# Fitting a minibinder to a DUF35 domain-containing protein

How does a small protein cover a surface that mixes aromatic rings, charged side chains and exposed backbone? That is the problem posed by our target, a DUF35 domain-containing protein. Burying nonpolar surface generally pays, but every polar group that gives up its water needs a new partner.

Here is the target sequence: MITEEVKFPRVFDCGIQFSEHKFPPKEYKTGKQDIILPFNWALGQTWTRFFDGLKEEKIFGTRCNKCNKLLVPARSFCPACYKDMEEEEWVEVAQVGTVDTWCLVNYSYYNQVKESPYIIAQIQLDNTDCSITHFIGGFDLSDPDTVSKKMEAVARVKAVWSKKKNADIYDIACFEPVE

And here is our 77-residue starting minibinder: GPQEIVEQVKKSAKTKRDQAKLIAWAVTDDPQAALIVDDILDEYVFSDEIEDVEVYPEGDNTLALEHKGRLFELTKR

Co-folded model of the target and the binder:
Amino acid sequence: MITEEVKFPRVFDCGIQFSEHKFPPKEYKTGKQDIILPFNWALGQTWTRFFDGLKEEKIFGTRCNKCNKLLVPARSFCPACYKDMEEEEWVEVAQVGTVDTWCLVNYSYYNQVKESPYIIAQIQLDNTDCSITHFIGGFDLSDPDTVSKKMEAVARVKAVWSKKKNADIYDIACFEPVE
Amino acid sequence: GPQEIVEQVKKSAKTKRDQAKLIAWAVTDDPQAALIVDDILDEYVFSDEIEDVEVYPEGDNTLALEHKGRLFELTKR
């Protein structure tokens, strides 16, 4: 289990700007109201614990003790039961699962984290009630038709861990087909 | 481009939450954006209203989430 020795709060500079706009639909054509908050993503205790788990090559979820739903990544509350999740509700989940939805990204437009082509996917880890989003890799992605045929044949995928750990989502390098 | 990914995701994703997460990633080129979408939906939208969220790209680097007159934008810096 993750210990309290981890620095808290952790802040990621994820390169993403969040903003909220509140406007009636037809009043905004020239003067929409913008609330733009430049922020780094400040992790609460929940996200810090989840990412520290990834550093140890463990994927944690939370199983609600009321509805028994197992959510990944781990959550601070159960959205179905509207109750807080406690330390006892944290469980390690399987690192294997199935692919629910995927797409091949063929474009390069910005300084991308991953050079195209790459696959993004929703991956249902075994016995969980939701999907985690991540890369699919482990095979040649250069031909879209071959990728489509391969992905149609893929029954299961497994996590592949980066050798370099930063306690962020990239500690999982990708998921790859299980042979 | 991103619009083509949005069309593909809308045809295949099973839930609005999954759509938003995949589009967030495709638009920002950052898998952490999907985690931030989970955070936003958990914080700002009742769980029984998530299917009422409108999800769409704005240009090449912004995800828009619209719900009940509120617009949330995630923009790659």
């Amino acid at each position: 289990m993750i210990t309290e020795e981890v620095k808290f709060p952790r802040v990621f500079d994820c390169g993403i700007q969040f903003s909220e706009h509140k406007f009636p639909p037809k009043e905004y054509k020239t003067g929409k109201q913008d609330i733009i908050l430049p922020f780094n993503w400040a992790l609460g205790q929940t996200w810090t614990r989840f990412f520290d788990g990834l550093k140890e090559e463990k994927i944690f979820g939370t199983r609600c003790n009321k509805c028994n739903k197992l959510l990944v990544p781990a959550r601070s509350f159960c959205p179905a039961c509207y109750k807080d999740m406690e330390e006892e509700e944290w469980v390690e989940v399987a690192q294997v699962g199935t692919v629910d939805t995927w797409c091949l990204v063929n474009y390069s437009y910005y300084n991308q984290v991953k050079e195209s082509p790459y696959i993004i996917a929703q991956i249902q880890l075994d016995n969980t009630d939701c999907s985690i989003t991540h890369f699919i890799g482990g095979f040649d992605l250069s031909d879209p038709d071959t990728v489509s045929k391969k992905m149609e044949a893929v029954a299961r995928v497994k996590a592949v861990w980066s050798k370099k750990k930063n306690a962020d989502i990239y500690d999982i390098a990708c998921f790859e087909p299980v042979e | 481009g991103p619009q083509e990914i949005v069309e593909q995701v809308k045809k295949s994703a099973k839930t609005k939450r999954d759509q938003a997460k995949l589009i967030a990633w495709a638009v920002t080129d950052d898998p952490q954006a999907a985690l931030i979408v989970d955070d936003i939906l958990d914080e700002y939208v009742f769980s029984d209203e998530i299917e009422d969220v409108e999800v769409y790209p704005e240009g090449d680097n912004t995800l828009a989430l619209e719900h009940k007159g509120r617009l949330f934008e995630l923009t790659k810096r």

The binder meets the target mainly through its first three helices, the loops between them, and its third strand. All structures and binding outcomes here are computed, and none has been checked by experiment. We compare each candidate with the working design, meaning the best one so far.

## 1. K14Y

We begin with K14Y, and predicted binding is far weaker. In a binder loop, K14 forms a salt bridge with target D100. Tyrosine replaces that flexible positive charge with a bulky neutral ring. Either the lost charge or the added bulk could be responsible, but the modelled complex is too uncertain to tell us. We keep lysine.

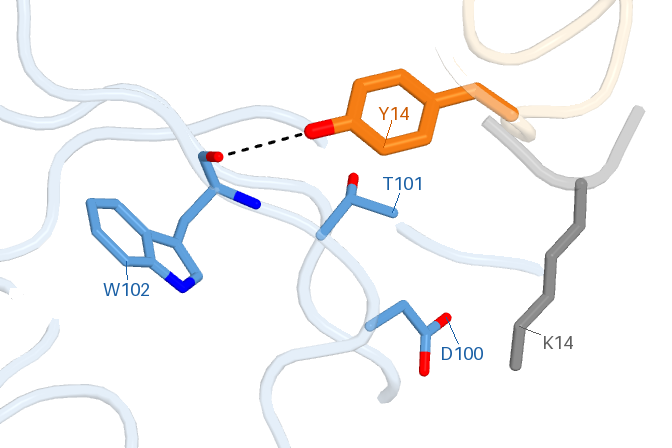
K14Y beside target D100, T101 and W102, with the old side chain in gray, the new one in orange and target residues in blue. These views use one predicted model apiece and draw its polar contacts as dashes; the discussion ignores those that don't recur across predictions.

## 2. D39F

D39F ranks worse. On the binder's third helix, D39 makes a hydrogen bond to target W47, which a phenylalanine side chain cannot do. This candidate has no reliable placement, so poor accommodation of the ring is only a plausible reading. Aspartate stays.

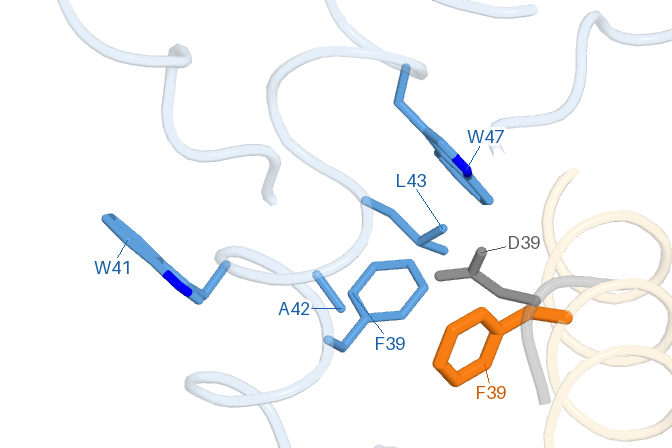
D39F with target F39, W41, L43 and W47.

## 3. R77K

With R77K, predicted binding is about the same. The binder's terminal residue keeps its backbone hydrogen bond to target G15 and its contact with target Q17, and now also rests against G15. Elsewhere, binder D60 leaves target Y109. Preserving both the charge and the backbone bond probably explains the tie, and we retain arginine.

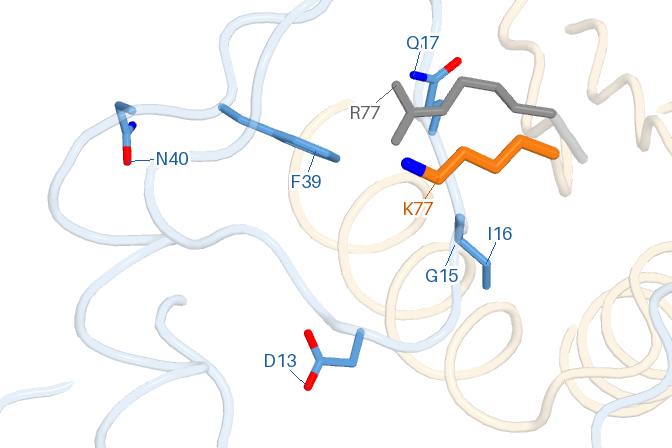
R77K near target G15, I16 and Q17.

## 4. D39E+T75E

The pair D39E+T75E leaves the ranking essentially unchanged. The longer acid at binder position 39 trades the hydrogen bond to target W47 for contacts with target F39 and L43. On the third strand, binder E75 keeps the backbone bond to target Q17, while binder P31, Q32 and L74 lose some packing.

So the bond to target W47 looks replaceable, and its loss alone may not explain D39F. Neither change is carried forward.

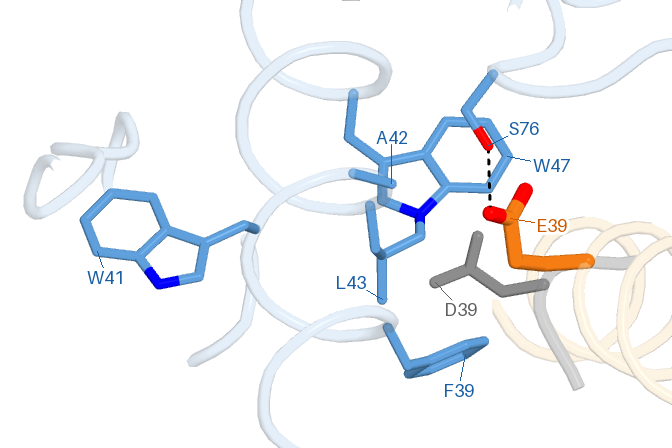
D39E among target F39, L43 and W47.

## 5. E73L

E73L ranks level with the working design. On the third strand, binder E73 only grazes the target, whereas leucine contacts target H21 and pairs its backbone with target S19. Binder Q8 and G69 gain hydrogen bonds too, but binder D29 loses one, and some packing disappears elsewhere. Gains and losses may cancel, and we keep glutamate.

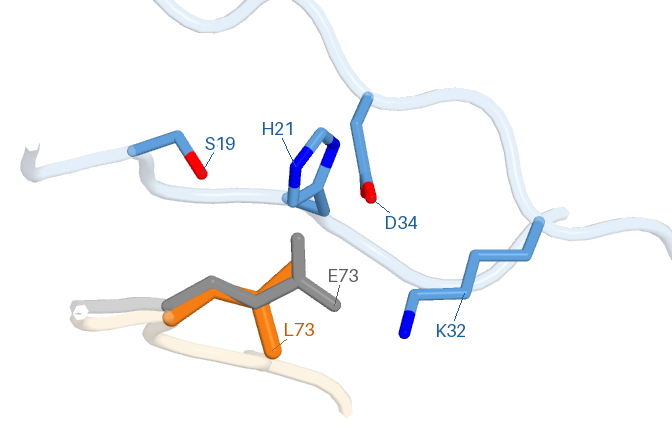
E73L alongside target S19 and H21.

## 6. F72Y

Next is F72Y, which the calculation neither favors nor disfavors. The binder's phenylalanine, also on the third strand, lightly brushes target F18. Tyrosine settles against target F18 and E20, but the change is not adopted.

Notice that the salt bridge from binder K14 to target D100 disappears here without a net penalty. That suggests K14Y suffers from more than a missing salt bridge.

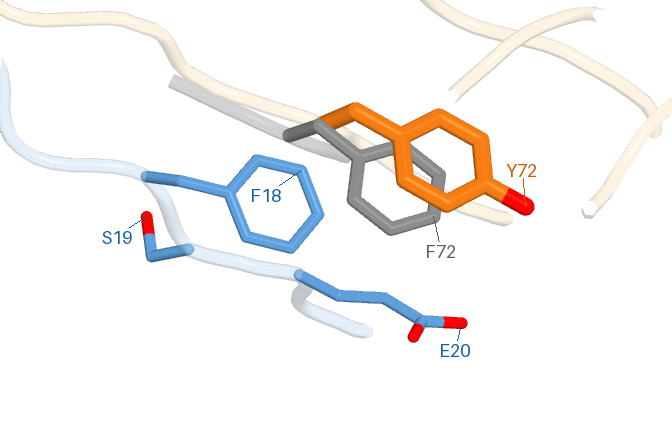
F72Y with target F18, S19 and E20.

## 7. I36W

Predicted binding is weaker with I36W. Binder I36, on the third helix, makes only glancing contact with target C14 and I16. A loose contact need not mean a large cavity, and tryptophan may simply be too big, although the structure is too uncertain to show a clash. Isoleucine remains.

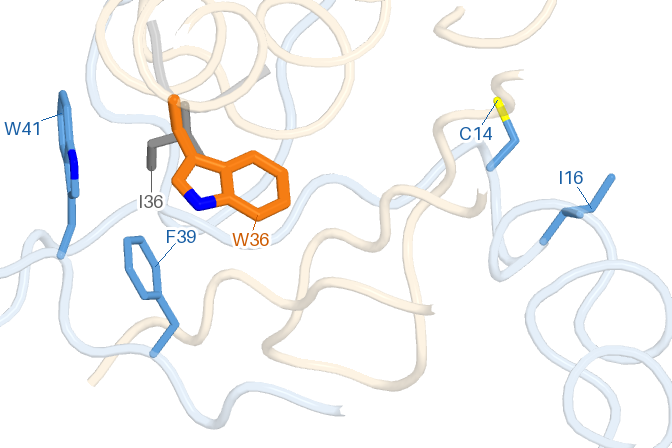
I36W near target C14, I16, F39 and W41.

## 8. I5L+I36V

I5L+I36V comes out about even. On the binder's first helix, leucine keeps target Y107 and exchanges target C103 for V105. The smaller binder V36 contacts target W47, while the losses elsewhere include the bond from binder A26's backbone to target Y107. These modest aliphatic swaps seem tolerable together, but neither is kept.

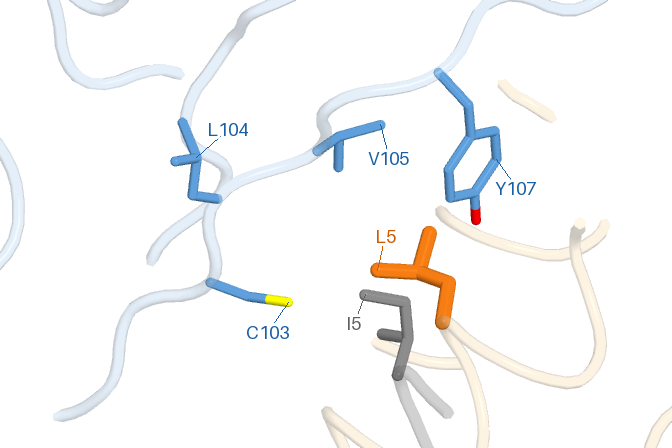
I5L beside target C103, V105 and Y107.

## 9. L22G

L22G makes little difference to predicted binding. From the second helix, binder L22 covers target T101, I120, A121 and Q122, and glycine leaves only a faint contact with Q122. Meanwhile, binder D18 gains a hydrogen bond to target S131, and binder I5 reaches target V105. These may compensate, or the leucine may contribute less than its contacts suggest. We continue with leucine.

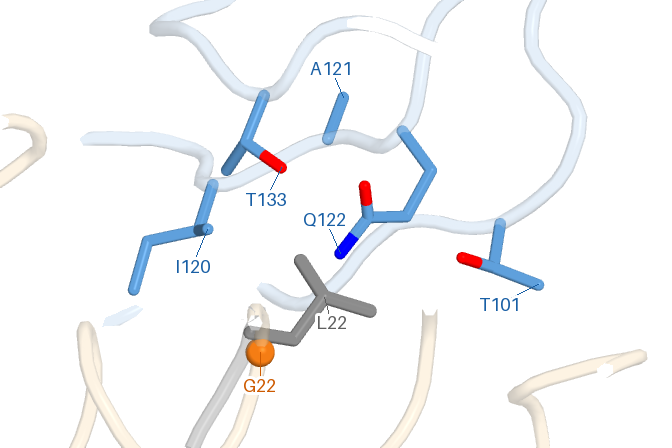
L22G opposite target T101, I120, A121 and Q122.

## 10. L74V

For L74V, the ranking holds steady. Binder L74, on the third strand, lies against target F18, while the shorter valine merely skims target I16 and Q17. Valine generally suits strands, which might offset the lost contact. The working design is unchanged.

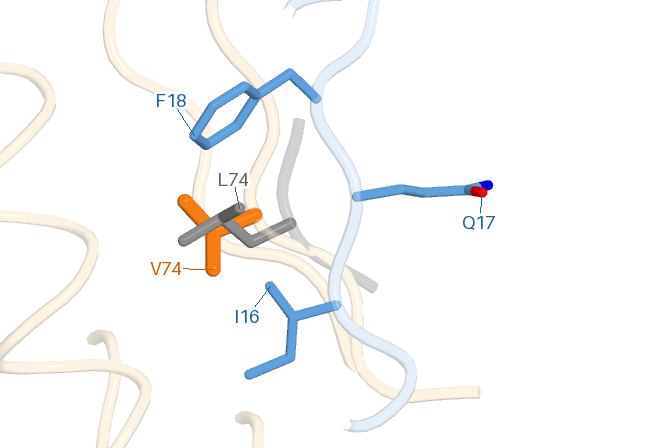
L74V next to target I16, Q17 and F18.

## 11. D38R

D38R is disfavored by the calculation. On the third helix, binder D38 forms a salt bridge with target R75, so this change puts a positive charge where a negative one had a partner. Repulsion is the natural inference, though we have no trustworthy geometry for the candidate. We keep the acid.

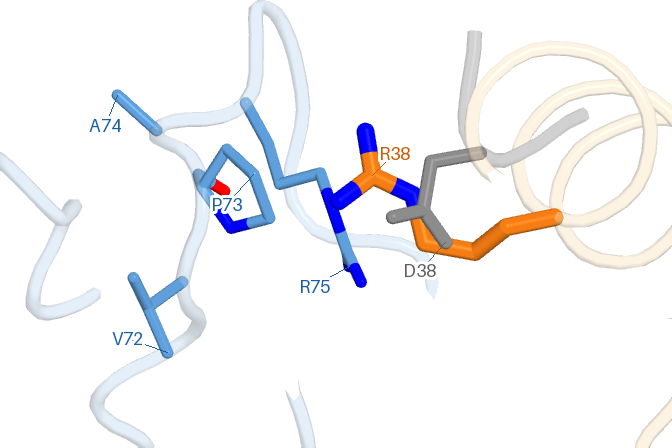
D38R with target P73, A74 and R75.

## 12. S12F+D29G

Together, S12F+D29G rank about the same as the working design. On the first helix, binder F12 makes fuller contact with target T101 than serine does. In the loop after the second helix, glycine gives up binder D29's hydrogen bonds to target Y118 and the backbone of target V113. Contacts also shift along both helices. New packing may balance lost polar bonds, but we cannot separate the effects, and neither change is retained.

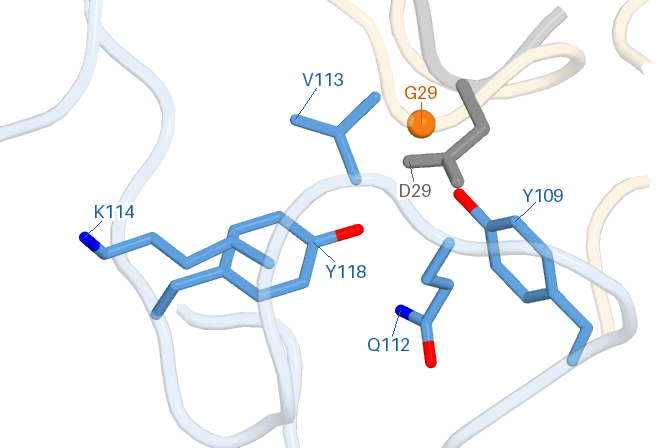
D29G near target Y109, Q112, V113 and Y118.

## 13. Q32M

With Q32M, predicted binding is stronger. Early in the third helix, binder Q32 lies against target I169 and Y170. Methionine keeps I169 and reaches target C14 and F51 in place of Y170. A flexible nonpolar chain probably suits these neighbors better than an amide, which is costly to strip of water. The gain comes despite binder D29 losing its bond to target V113 and binder D60 leaving target Y109. Q32M enters the working design.

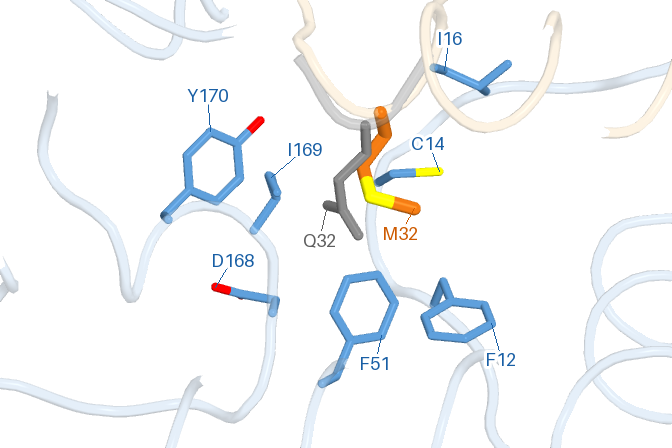
Q32M among target C14, F51, I169 and Y170.

## 14. G1I

On that background, G1I ranks worse. The binder's first residue just brushes target Y107 as glycine, and as isoleucine it finds no lasting partner. Farther away, binder D18 loses a backbone hydrogen bond with target Q122, and binder L22 loses target T101. The added bulk may shift how the binder sits, but the local contacts offer no clear explanation. Glycine stays.

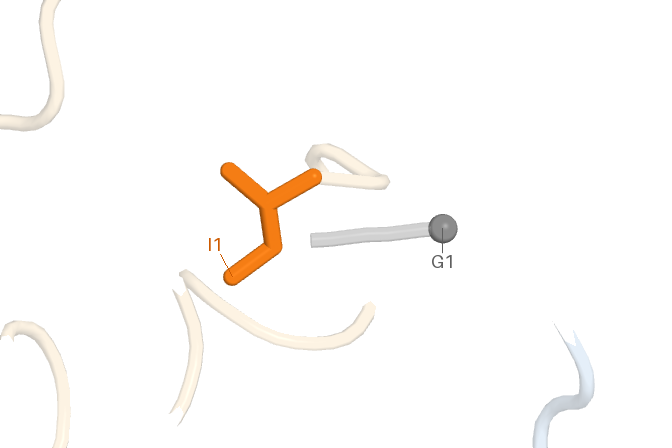
G1I with the old binder laid onto the new pose, and no target residue close enough to be drawn.

## 15. R17D+D29T

The calculation disfavors R17D+D29T. Binder R17, on the second helix, sits near the like charge of target R75, so an acid looks helpful on paper. Binder D29 touches target Y109 and hydrogen bonds to target Q112 and Y118, an arrangement that a neutral, branched threonine might disturb. Yet glycine at 29 is tolerated alongside S12F. Without a dependable structure or separate tests, we cannot assign blame, and both changes are dropped.

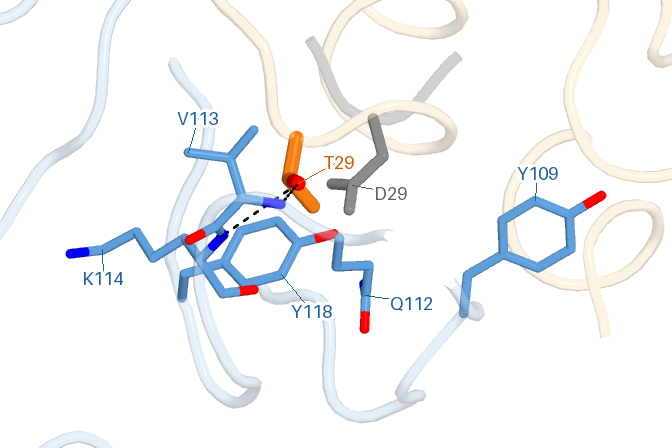
D29T beside target Y109, Q112 and Y118.

## 16. P2I

P2I gives weaker predicted binding. At the start of the first helix, binder P2 rests against target Y107 and Y109, while isoleucine scarcely reaches Y107. Binder V9 gains target C103, but binder D18 loses its bond with target Q122. Proline often fits well against aromatic rings and at helix starts, and either property could matter here. We keep it.

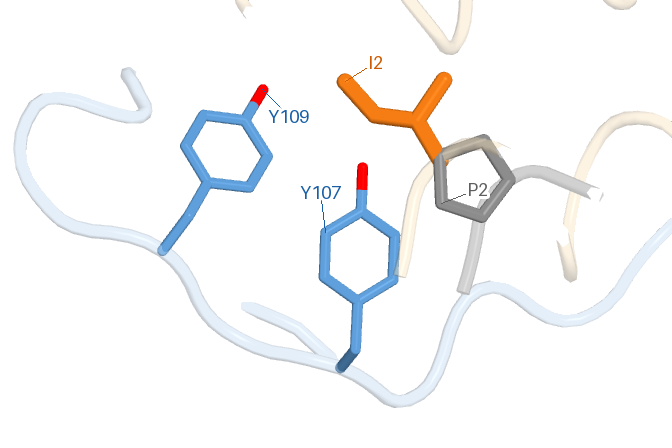
P2I with target Y107 and Y109.

## 17. L35M+F46D

L35M+F46D ranks far better. On the third helix, binder M35 retains leucine's contacts with target W47, F51 and P73, and exchanges target I169 for F50. Its unbranched chain may follow this aromatic surface more closely. In the following loop, binder F46 lies against target Y82, and aspartate makes only slight contact there, though it may be more comfortable facing water. Either change could drive the gain, so the credit goes to the pair, and both join the working design.

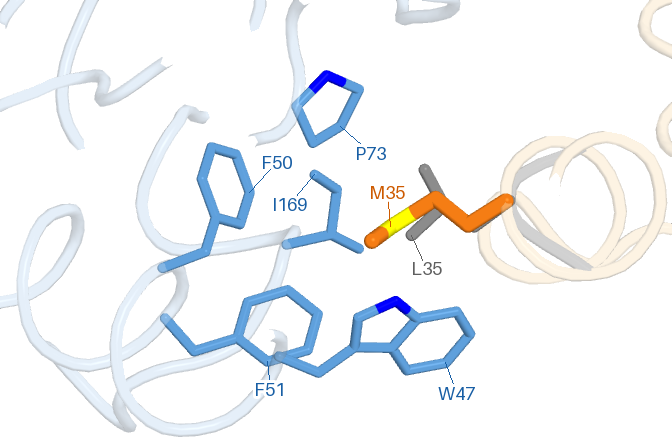
L35M among target W47, F50, F51, P73 and I169.

## 18. S47F

S47F is favored by the calculation. On the fourth helix, binder S47 has a backbone hydrogen bond with target Y82. Phenylalanine preserves it and adds contacts with target K69, P79 and A80. Proline, alanine and the carbon chain of lysine all offer nonpolar surface, and covering it is a likely source of the gain. We carry S47F forward.

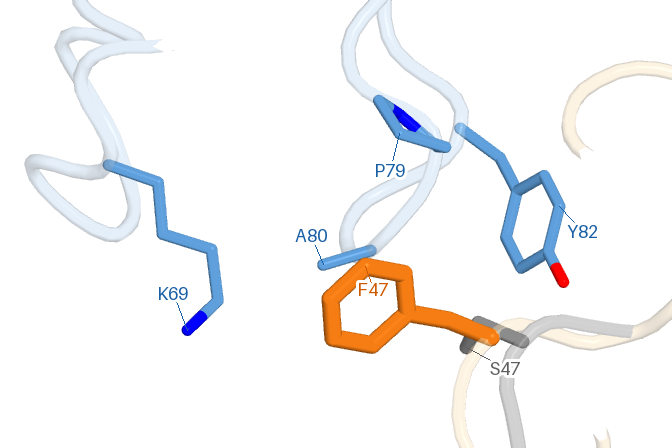
S47F beside target K69, P79, A80 and Y82.

## What this target wants from a binder

The best design overall carries Q32M+L35M+F46D+S47F. Its predicted binding is far stronger than that of the start, and its interface is modelled with confidence.

Here is its sequence: GPQEIVEQVKKSAKTKRDQAKLIAWAVTDDPMAAMIVDDILDEYVDFDEIEDVEVYPEGDNTLALEHKGRLFELTKR

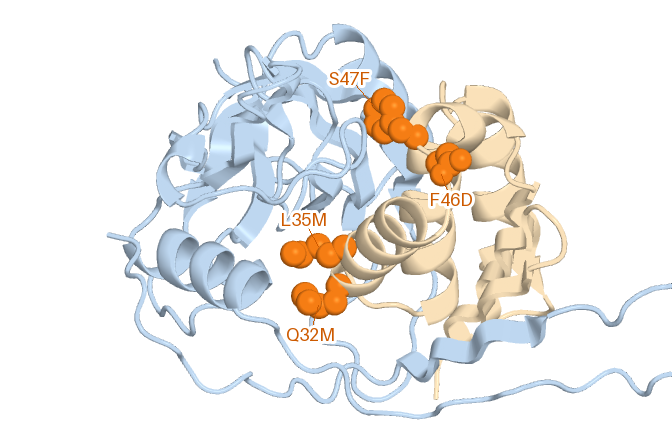
The whole final complex, with the target in pale blue, the binder in pale orange and side chains that differ from the start as orange spheres.

The predictions favor flexible nonpolar side chains where the binder's third helix meets target W47, F50, F51 and I169. Methionine at binder position 32 is supported on its own, and methionine at 35 in combination with aspartate at 46. They also favor phenylalanine at binder position 47, against target P79 and A80, and an acid at binder position 38, which joins binder D42 in pairing with target R75.

Around that center, binder P2 meets target Y107, binder W25 covers target I120 and T133 through F135, and the binder's third strand pairs its backbone with target Q17, S19 and H21. Binder W25 is never varied, so its importance is inferred from contacts alone. The changes tried along that strand make little difference, as we might expect where backbone supplies the hydrogen bonds, and even binder L22 can lose its side chain.

On the binder, the predictions argue against arginine at 38, tyrosine at 14, tryptophan at 36, phenylalanine at 39, isoleucine at 1 or 2, and the pair R17D+D29T. Extra bulk or extra contacts alone are therefore a poor guide. What the predictions favor is nonpolar side chains shaped to the target's nonpolar patches, with the nearby charge pairing and backbone hydrogen bonds kept in place.